Student: How does this 65-residue minibinder sit on its target, the MPN domain of the UPF0758 protein Swoo_4561 from Shewanella woodyi?

Target: ILSDPDLTRDYLMRQLRDRAYEVFAILLLDSQHRVIQFVELFRGTIDSASVYPRDVVSLVLEKKAAAVIVCHNHPSGVAEPSHADRRITERLKCALSTIDVSLLDHMVVGDREIVSFAERGWI

Starting design: MRRIPREEIRKVFLEAARQEGVSVDDEKLFKLAYKYVQLHFQMRGSLSPRKMLRIIKLIIQLWSN

Structure prediction before any mutation:
């Protein structure tokens, strides 16, 4: 039950902050933005070669999601997004818009904070 | 549940494949296009030929590279 933005941030912090590796995950949402499922897609360094839009597209269509929030952690503890994070976000936004699925946000989880692309105006 | 006829998807796939420069005879790629077009249609209830072409081109781009 993650319809509240603050509860969503707390949930993602609990899920991702203490992981030993970078984990890329998706929060799948229905048309009323209620959570269908939280899915971990990938472990390892996030870049254009490691996160595949096809895996996101297939998952979203198979689970009948209307919107998603994507997220990952930085094991360093520093939540500031990288250039690679911004590039993959743009690729995912373009692919998801083609199939009519909203990319609502990309959240980067550090030790003490979480950074939202939406709050930065990047999405 | 209603489905788009397979031959209608095939017709659009042939055009998408030509535009993307991949084999029009790639049956593995066609099966993926068919699957995801049907899933999108079942979720949305309608699908124009123009949107179908865009979806199939996306599928080709994502699975052929």
């Amino acid at each position: 039950i993650l319809s509240d933005p603050d509860l969503t941030r707390d949930y993602l912090m609990r899920q991702l902050r203490d992981r030993a590796y970078e984990v890329f995950a998706i929060l799948l949402l229905d048309s009323q933005h209620r959570v269908i499922q939280f899915v971990e897609l990938f472990r390892g360094t996030i870049d254009s070669a490691s996160v595949y839009p096809r895996d996101v597209v297939s998952l979203v269509l198979e689970k009948k999601a209307a919107a998603v929030i994507v997220c990952h952690n930085h094991p360093s503890g520093v939540a500031e997004p990288s250039h690679a994070d911004r590039r993959i976000t743009e690729r995912l936004k373009c692919a998801l818009s083609t199939i009519d699925v909203s990319l609502l946000d990309h959240m980067v989880v550090g030790d003490r904070e979480i950074v939202s692309f939406a709050e930065r105006g990047w999405i | 549940m209603r489905r788009i006829p397979r031959e209608e998807i095939r017709k659009v796939f042939l055009e998408a494949a030509r535009q993307e420069g991949v084999s029009v005879d790639d049956e593995k790629l066609f099966k993926l296009a068919y699957k995801y077009v049907q899933l999108h249609f079942q979720m949305r209830g309608s699908l124009s030929p123009r949107k179908m072409l865009r979806i199939i081109k996306l599928i080709i781009q994502l699975w052929s590279n």

Tutor: It uses two helices. On helix 2, Lys35, Tyr36 and Leu39 cover target Ser58, Leu61 and Glu62, Met43 lies against target Lys64 to Ala66, and His40 and Arg44 reach the area of target Ile99 and Asp100. On helix 3, Lys51, Ile55 and Leu58 follow the target from Asp100 back to Ala95, while Leu62 and Trp63 cover target Pro53, Arg54, Val57 and Ser58. Every structure and change in binding here is a computed prediction, not a measurement.

Student: The first mutant has K35N and L58M. Binder Lys35 forms a salt bridge with target Glu62, and binder Leu58 touches target Ala95 and Thr98. What happens?

Tutor: It ranks lower than the start. Met58 keeps both contacts and adds target Val57, but Asn35 has no stable partner, and binder Leu39 and Leu62 lose target Glu62 and Val57, respectively. The missing salt bridge may matter, though either substitution could be responsible.

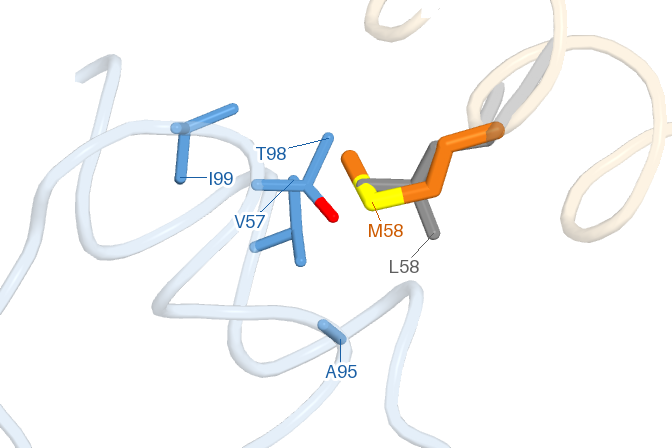
L58M is shown near target Val57, Ala95 and Thr98, with the old side chain gray, the new one orange and target residues blue. Only one of the repeated predictions is pictured each time, with dashes for its possible hydrogen bonds; the text goes by what most predictions agree on, which may be fewer bonds.

Student: What about L62Q alone? That leucine rests against target Pro53, Arg54 and Val57.

Tutor: It is predicted to weaken binding greatly, and the binder can no longer be placed reliably. A polar amide probably suits the nonpolar proline and valine surfaces poorly.

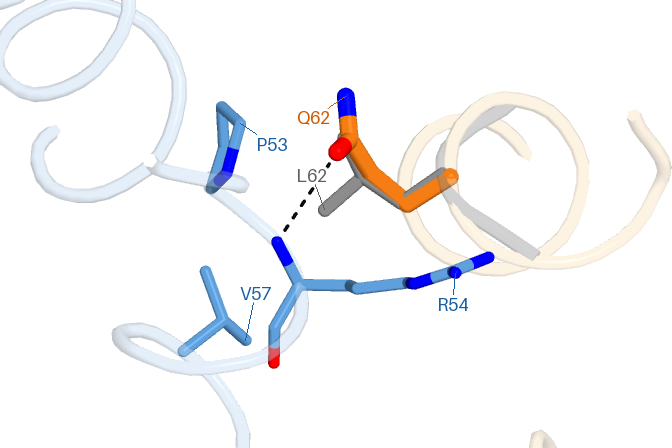
L62Q is shown beside target Pro53, Arg54 and Val57.

Student: And L58K with W63D? The leucine meets target Ala95 and Thr98, and the tryptophan lies on target Arg54 and Ser58.

Tutor: This mutant ranks far lower, with no dependable binding arrangement. Two hydrophobic side chains become charged, and charges are likely costly to pull out of water here, even with a target arginine near the aspartate.

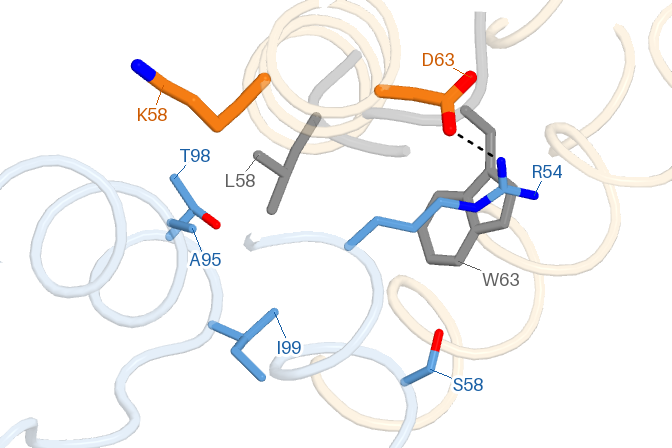
L58K and W63D appear with target Arg54, Ser58, Ala95 and Thr98.

Student: Suppose the same two residues, with those same contacts, undergo L58N and W63M.

Tutor: That is predicted to be very damaging, and the placement is again uncertain. Neither replacement is charged, so the shared problem may be lost hydrophobic packing, although the two positions cannot be separated.

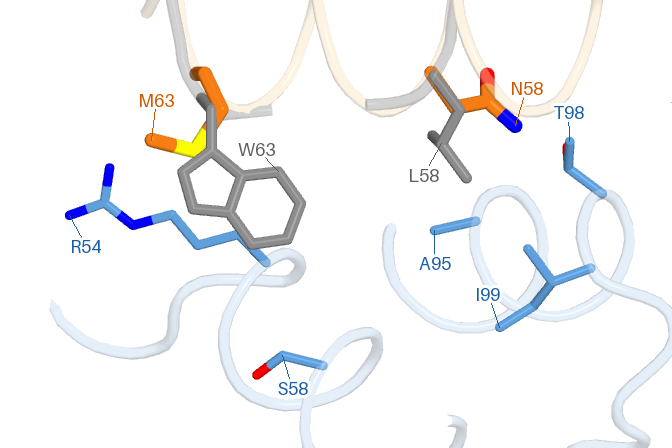
L58N and W63M are overlaid on the earlier design's pose, near target Arg54, Ser58, Ala95 and Thr98.

Student: Binder His40 touches target Ile99 and hydrogen-bonds to its backbone and to target Asp100, which binder Arg44 also contacts. How do H40F and R44E fare?

Tutor: They are predicted to weaken binding. Phe40 touches target Leu61, Ile99 and Asp100 but cannot make those hydrogen bonds, and Glu44 puts a negative charge beside Asp100. Both plausibly hurt. Binder Met43 also loses target Ala65 and Ala66, and binder Ile55 loses target Ile99.

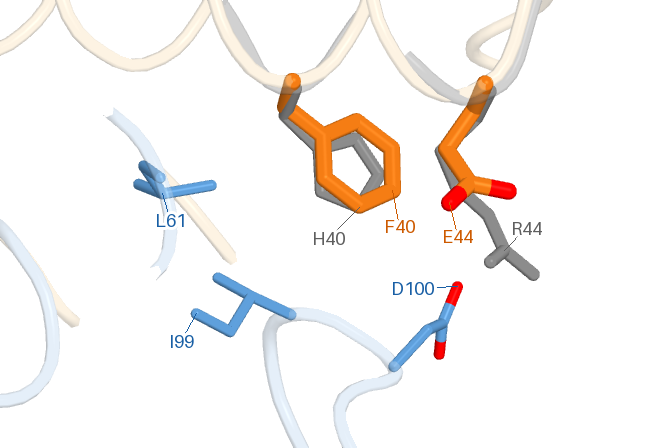
H40F and R44E are drawn with target Leu61, Ile99 and Asp100.

Student: What of R44P with I55R, where the old arginine meets target Asp100 and the old isoleucine meets target Ile99?

Tutor: The pair ranks far lower and yields no trustworthy complex. Proline may distort helix 2, while the new arginine brings charge to a hydrophobic contact.

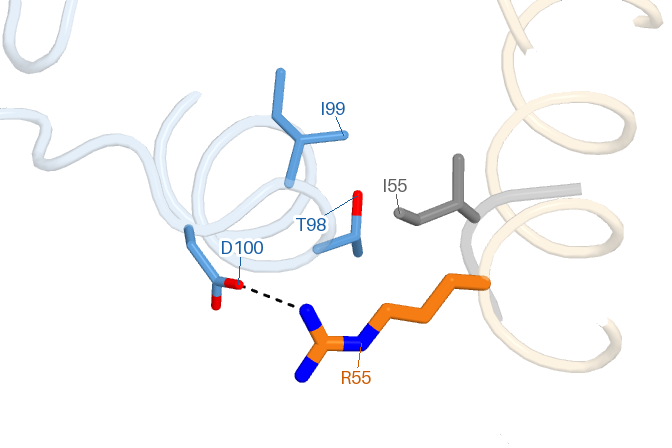
I55R is shown near target Thr98, Ile99 and Asp100.

Student: Next are R44Y and K51T. Binder Arg44 lies against target Asp100, while binder Lys51 forms a salt bridge with it and hydrogen-bonds to the backbone of target Thr98.

Tutor: Binding is predicted to weaken sharply, and the new contacts are uncertain. Threonine is neutral and probably too short to replace the lysine's links, and together the substitutions remove both positive charges beside Asp100.

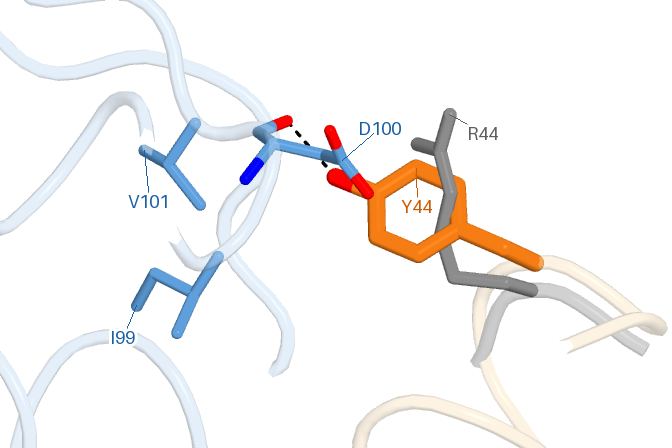
R44Y appears with target Ile99, Asp100 and Val101.

Student: How does L62W do, replacing the leucine on target Pro53, Arg54 and Val57?

Tutor: It is predicted to be highly damaging, leaving the binder without a well-defined position. Being hydrophobic is apparently not enough here, and tryptophan may simply be too bulky.

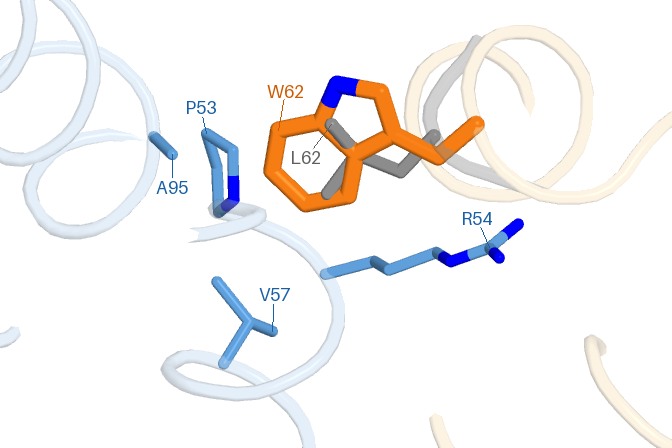
L62W is shown among target Pro53, Arg54, Val57 and Ala95.

Student: Consider M43K with R44M. Binder Met43 touches target Lys64, Ala65 and Ala66, and binder Arg44 touches target Asp100.

Tutor: This mutant ranks higher and replaces the start as the running best. Lys43 stays against target Lys64 and hydrogen-bonds to the backbone of target Ala65, while Met44 keeps the Asp100 contact. Binder His40 loses its bond to the backbone of target Ile99. Lysine's amine is a good partner for a backbone carbonyl, which may explain the gain, but Met44 could contribute too.

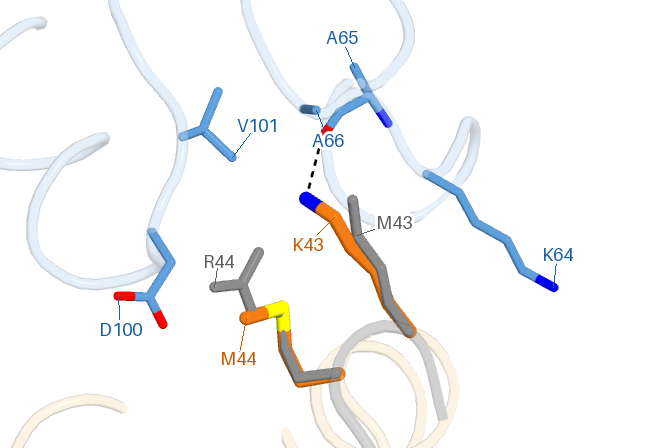
M43K and R44M are drawn with target Lys64, Ala65, Ala66 and Asp100.

Student: On that background, what do R54D and I55V do? The binder's own Arg54 only grazes target Thr98, and its Ile55 rests on target Ile99.

Tutor: They are predicted to be advantageous, and both join the running best. Asp54 and Val55 make much the same contacts as before, and binder His40 gains packing against target Asp100. A smaller residue at 55 might let the helices settle differently, but the contacts offer no clear explanation.

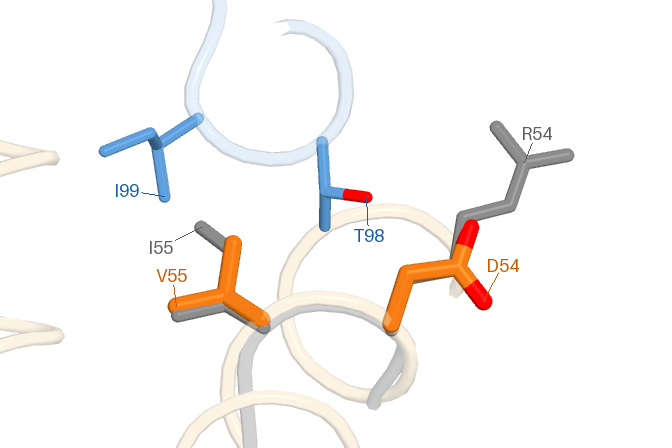
I55V and R54D appear beside target Thr98 and Ile99.

Student: And L39S with D54L? Binder Leu39 lies against target Leu61 and Glu62, while binder Asp54 just brushes target Thr98.

Tutor: The mutant ranks far below the running best. Ser39 hydrogen-bonds to the backbone of target Leu61, and Leu54 remains marginal. The new bond probably cannot repay the lost leucine packing, though position 54 may share the blame.

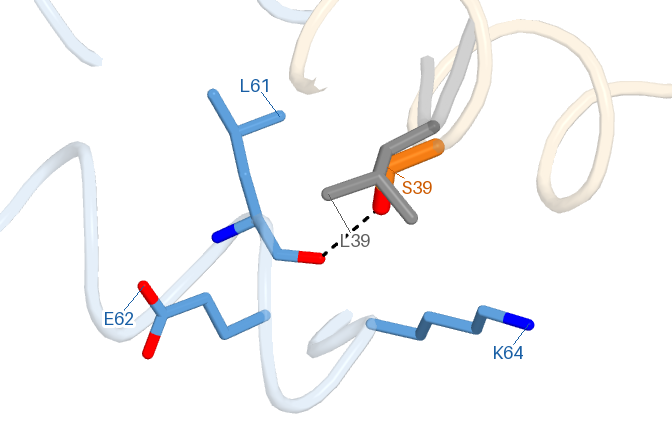
L39S is shown with target Leu61, Glu62 and Lys64.

Student: Binder His40 now touches target Ile99 and Asp100 and hydrogen-bonds to the latter. What does H40Y do?

Tutor: It is predicted to strengthen binding and is carried into the running best. Tyr40 keeps the Ile99 contact and the bond to Asp100, and also reaches target Leu61. Tyrosine seems to do two jobs, covering hydrophobic surface with its ring and bonding through its hydroxyl. The earlier Phe40 has no hydroxyl, though R44E clouds that comparison.

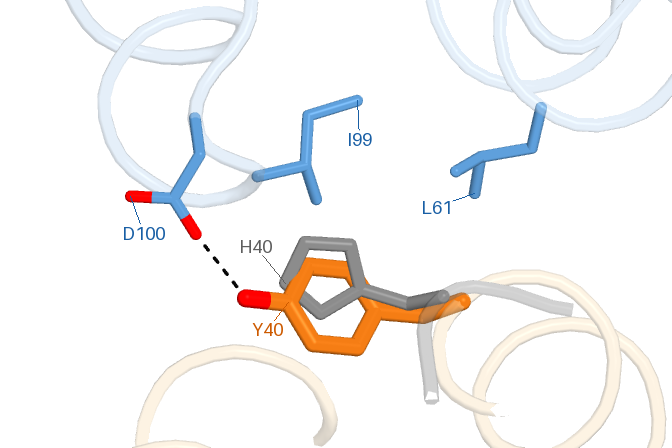
H40Y is drawn among target Leu61, Ile99 and Asp100.

Student: What about M44I with L62F? The methionine contacts target Asp100, and the leucine contacts target Pro53, Arg54 and Val57.

Tutor: Together they rank far lower. Phe62 keeps the leucine's partners and adds target Ala95, but Ile44 makes no lasting contact and binder Tyr40 loses target Leu61. The larger ring may nudge the binder out of place, or the branched isoleucine may lack methionine's reach.

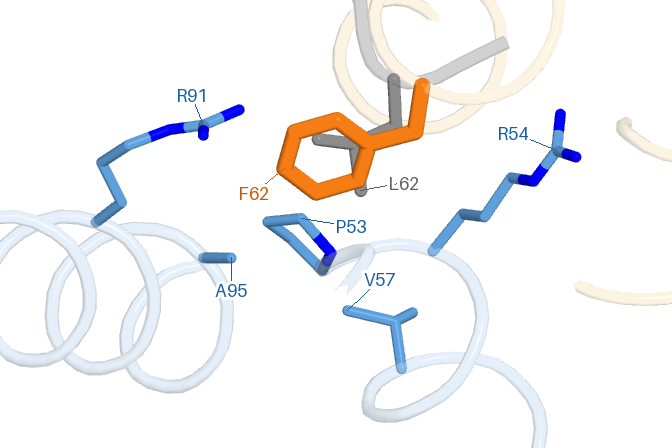
L62F appears with target Pro53, Arg54, Val57, Arg91 and Ala95.

Student: Take Y36F and Y40R. Binder Tyr36 lies on target Ser58 and Leu61, and binder Tyr40 touches target Leu61 and Ile99 while bonding to Asp100.

Tutor: The pair is predicted to be severely damaging. Phe36 keeps the same partners, and binder Lys35 gains packing against target Glu62. Arg40 touches target Ile99 and Asp100, bonding to the former's backbone and forming a salt bridge with the latter, but misses Leu61. Losing the ring there may outweigh the polar gains, although the lost hydroxyl at 36 could also count.

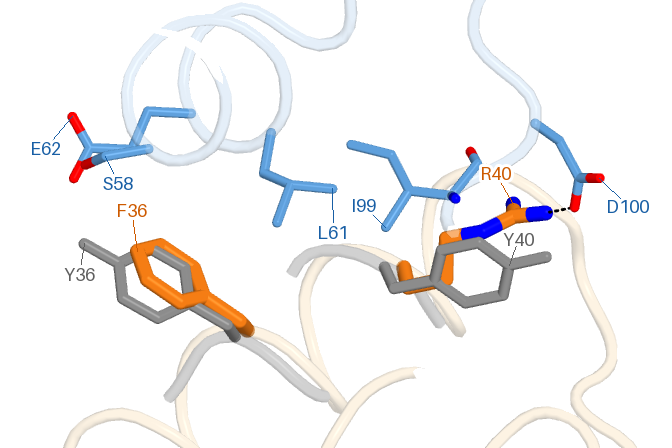
Y40R and Y36F are shown with target Ser58, Leu61, Glu62, Ile99 and Asp100.

Student: Binder Arg2 sits in a loop, with no persistent hold on the target. How does R2P fare?

Tutor: It is predicted to be tolerated, ranking about level, and is not carried forward. Pro2 also stays clear of the target, which probably explains this. Binder Lys43 gains packing against target Ala65, to no evident benefit.

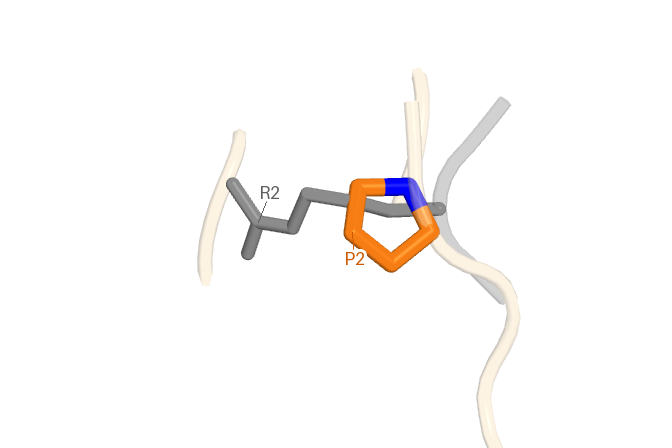
R2P is shown with no target residue close enough to draw.

Student: And K51N with V55Y? The lysine links to target Asp100 and the backbone of target Thr98, and the valine touches target Ile99.

Tutor: They are predicted to weaken binding greatly, and no reliable arrangement emerges. Asparagine cannot supply the salt bridge, and tyrosine may crowd a space that accepts valine or isoleucine.

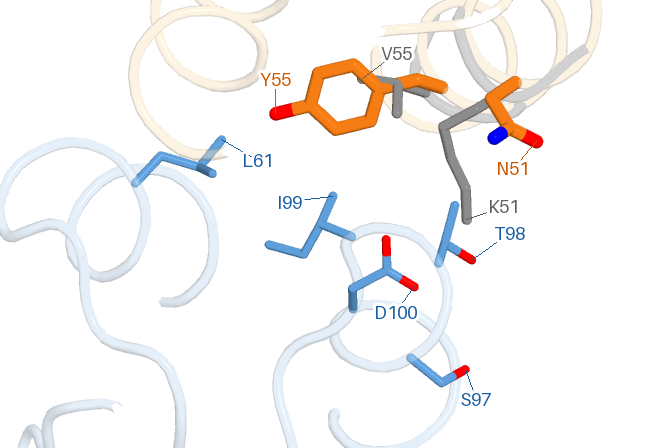
V55Y and K51N appear near target Leu61, Thr98, Ile99 and Asp100.

Student: What follows from D54P and L58K? Binder Asp54 skims target Thr98, and binder Leu58 rests on target Ala95 and Thr98.

Tutor: That mutant ranks far lower, with its position on the target unresolved. Proline may disrupt helix 3, and lysine again puts charge into a largely nonpolar contact.

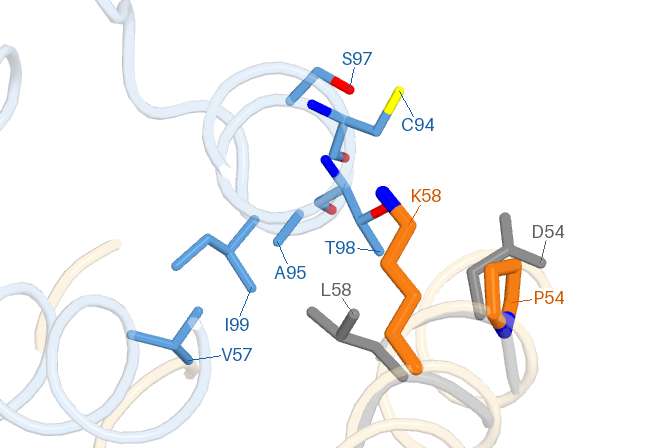
L58K and D54P are overlaid on the earlier design's pose, near target Val57, Ala95 and Thr98.

Student: How about V55A with L62F? The valine meets target Ile99, and the leucine meets target Pro53, Arg54 and Val57.

Tutor: The combination is predicted to be very damaging, with no dependable contacts to read. Alanine may be too small to reach Ile99. Both Phe62 mutants fare poorly, which fits the size limit suggested by L62W, though each carries a second substitution.

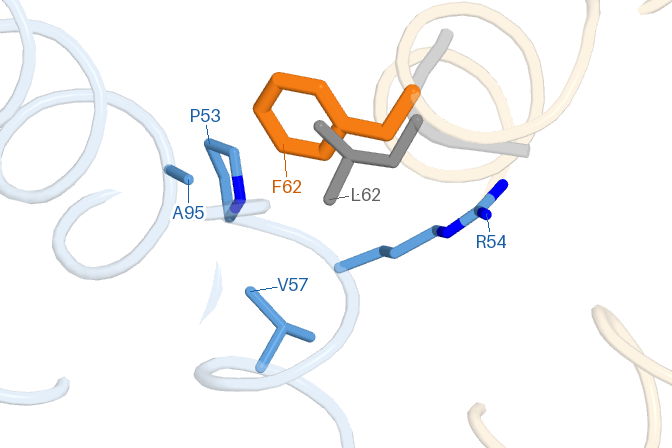
L62F is overlaid on the earlier design's pose, beside target Pro53, Arg54, Val57 and Ala95.

Student: Which design is best overall?

Tutor: The one carrying H40Y, M43K, R44M, R54D and I55V. It ranks far higher than the start, and its interface is predicted with confidence.

Final design: MRRIPREEIRKVFLEAARQEGVSVDDEKLFKLAYKYVQLYFQKMGSLSPRKMLDVIKLIIQLWSN

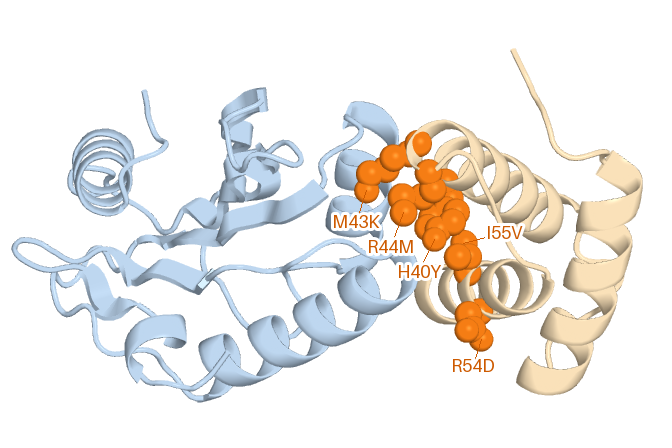
The final complex shows the target in pale blue and the binder in pale orange, with side chains that differ from the start as orange spheres.

Student: So what does this target want from a binder?

Tutor: The predictions favor well-fitted hydrophobic side chains bordered by polar links. The clearest evidence, from single substitutions, is for binder Tyr40, spanning target Leu61 and Ile99 while bonding to Asp100, and binder Leu62, against target Pro53, Arg54 and Val57.

The rest comes from paired substitutions and is less certain. The favored binder keeps Tyr36 and Leu39 around target Leu61, Val55 on target Ile99, Leu58 on target Ala95 and Thr98, and Trp63 over target Arg54 and Ser58. Its Lys35, Lys43 and Lys51 reach target Glu62, the Ala65 backbone and Asp100, respectively, and its Met44 also lies against Asp100.

The predictions disfavor polar or charged replacements for the interface leucines, large rings at binder positions 55 and 62, prolines within the two helices, short substitutes for Lys35 or Lys51, and negative charge beside target Asp100. An added contact or salt bridge does not by itself mean stronger predicted binding, especially when packing is lost elsewhere.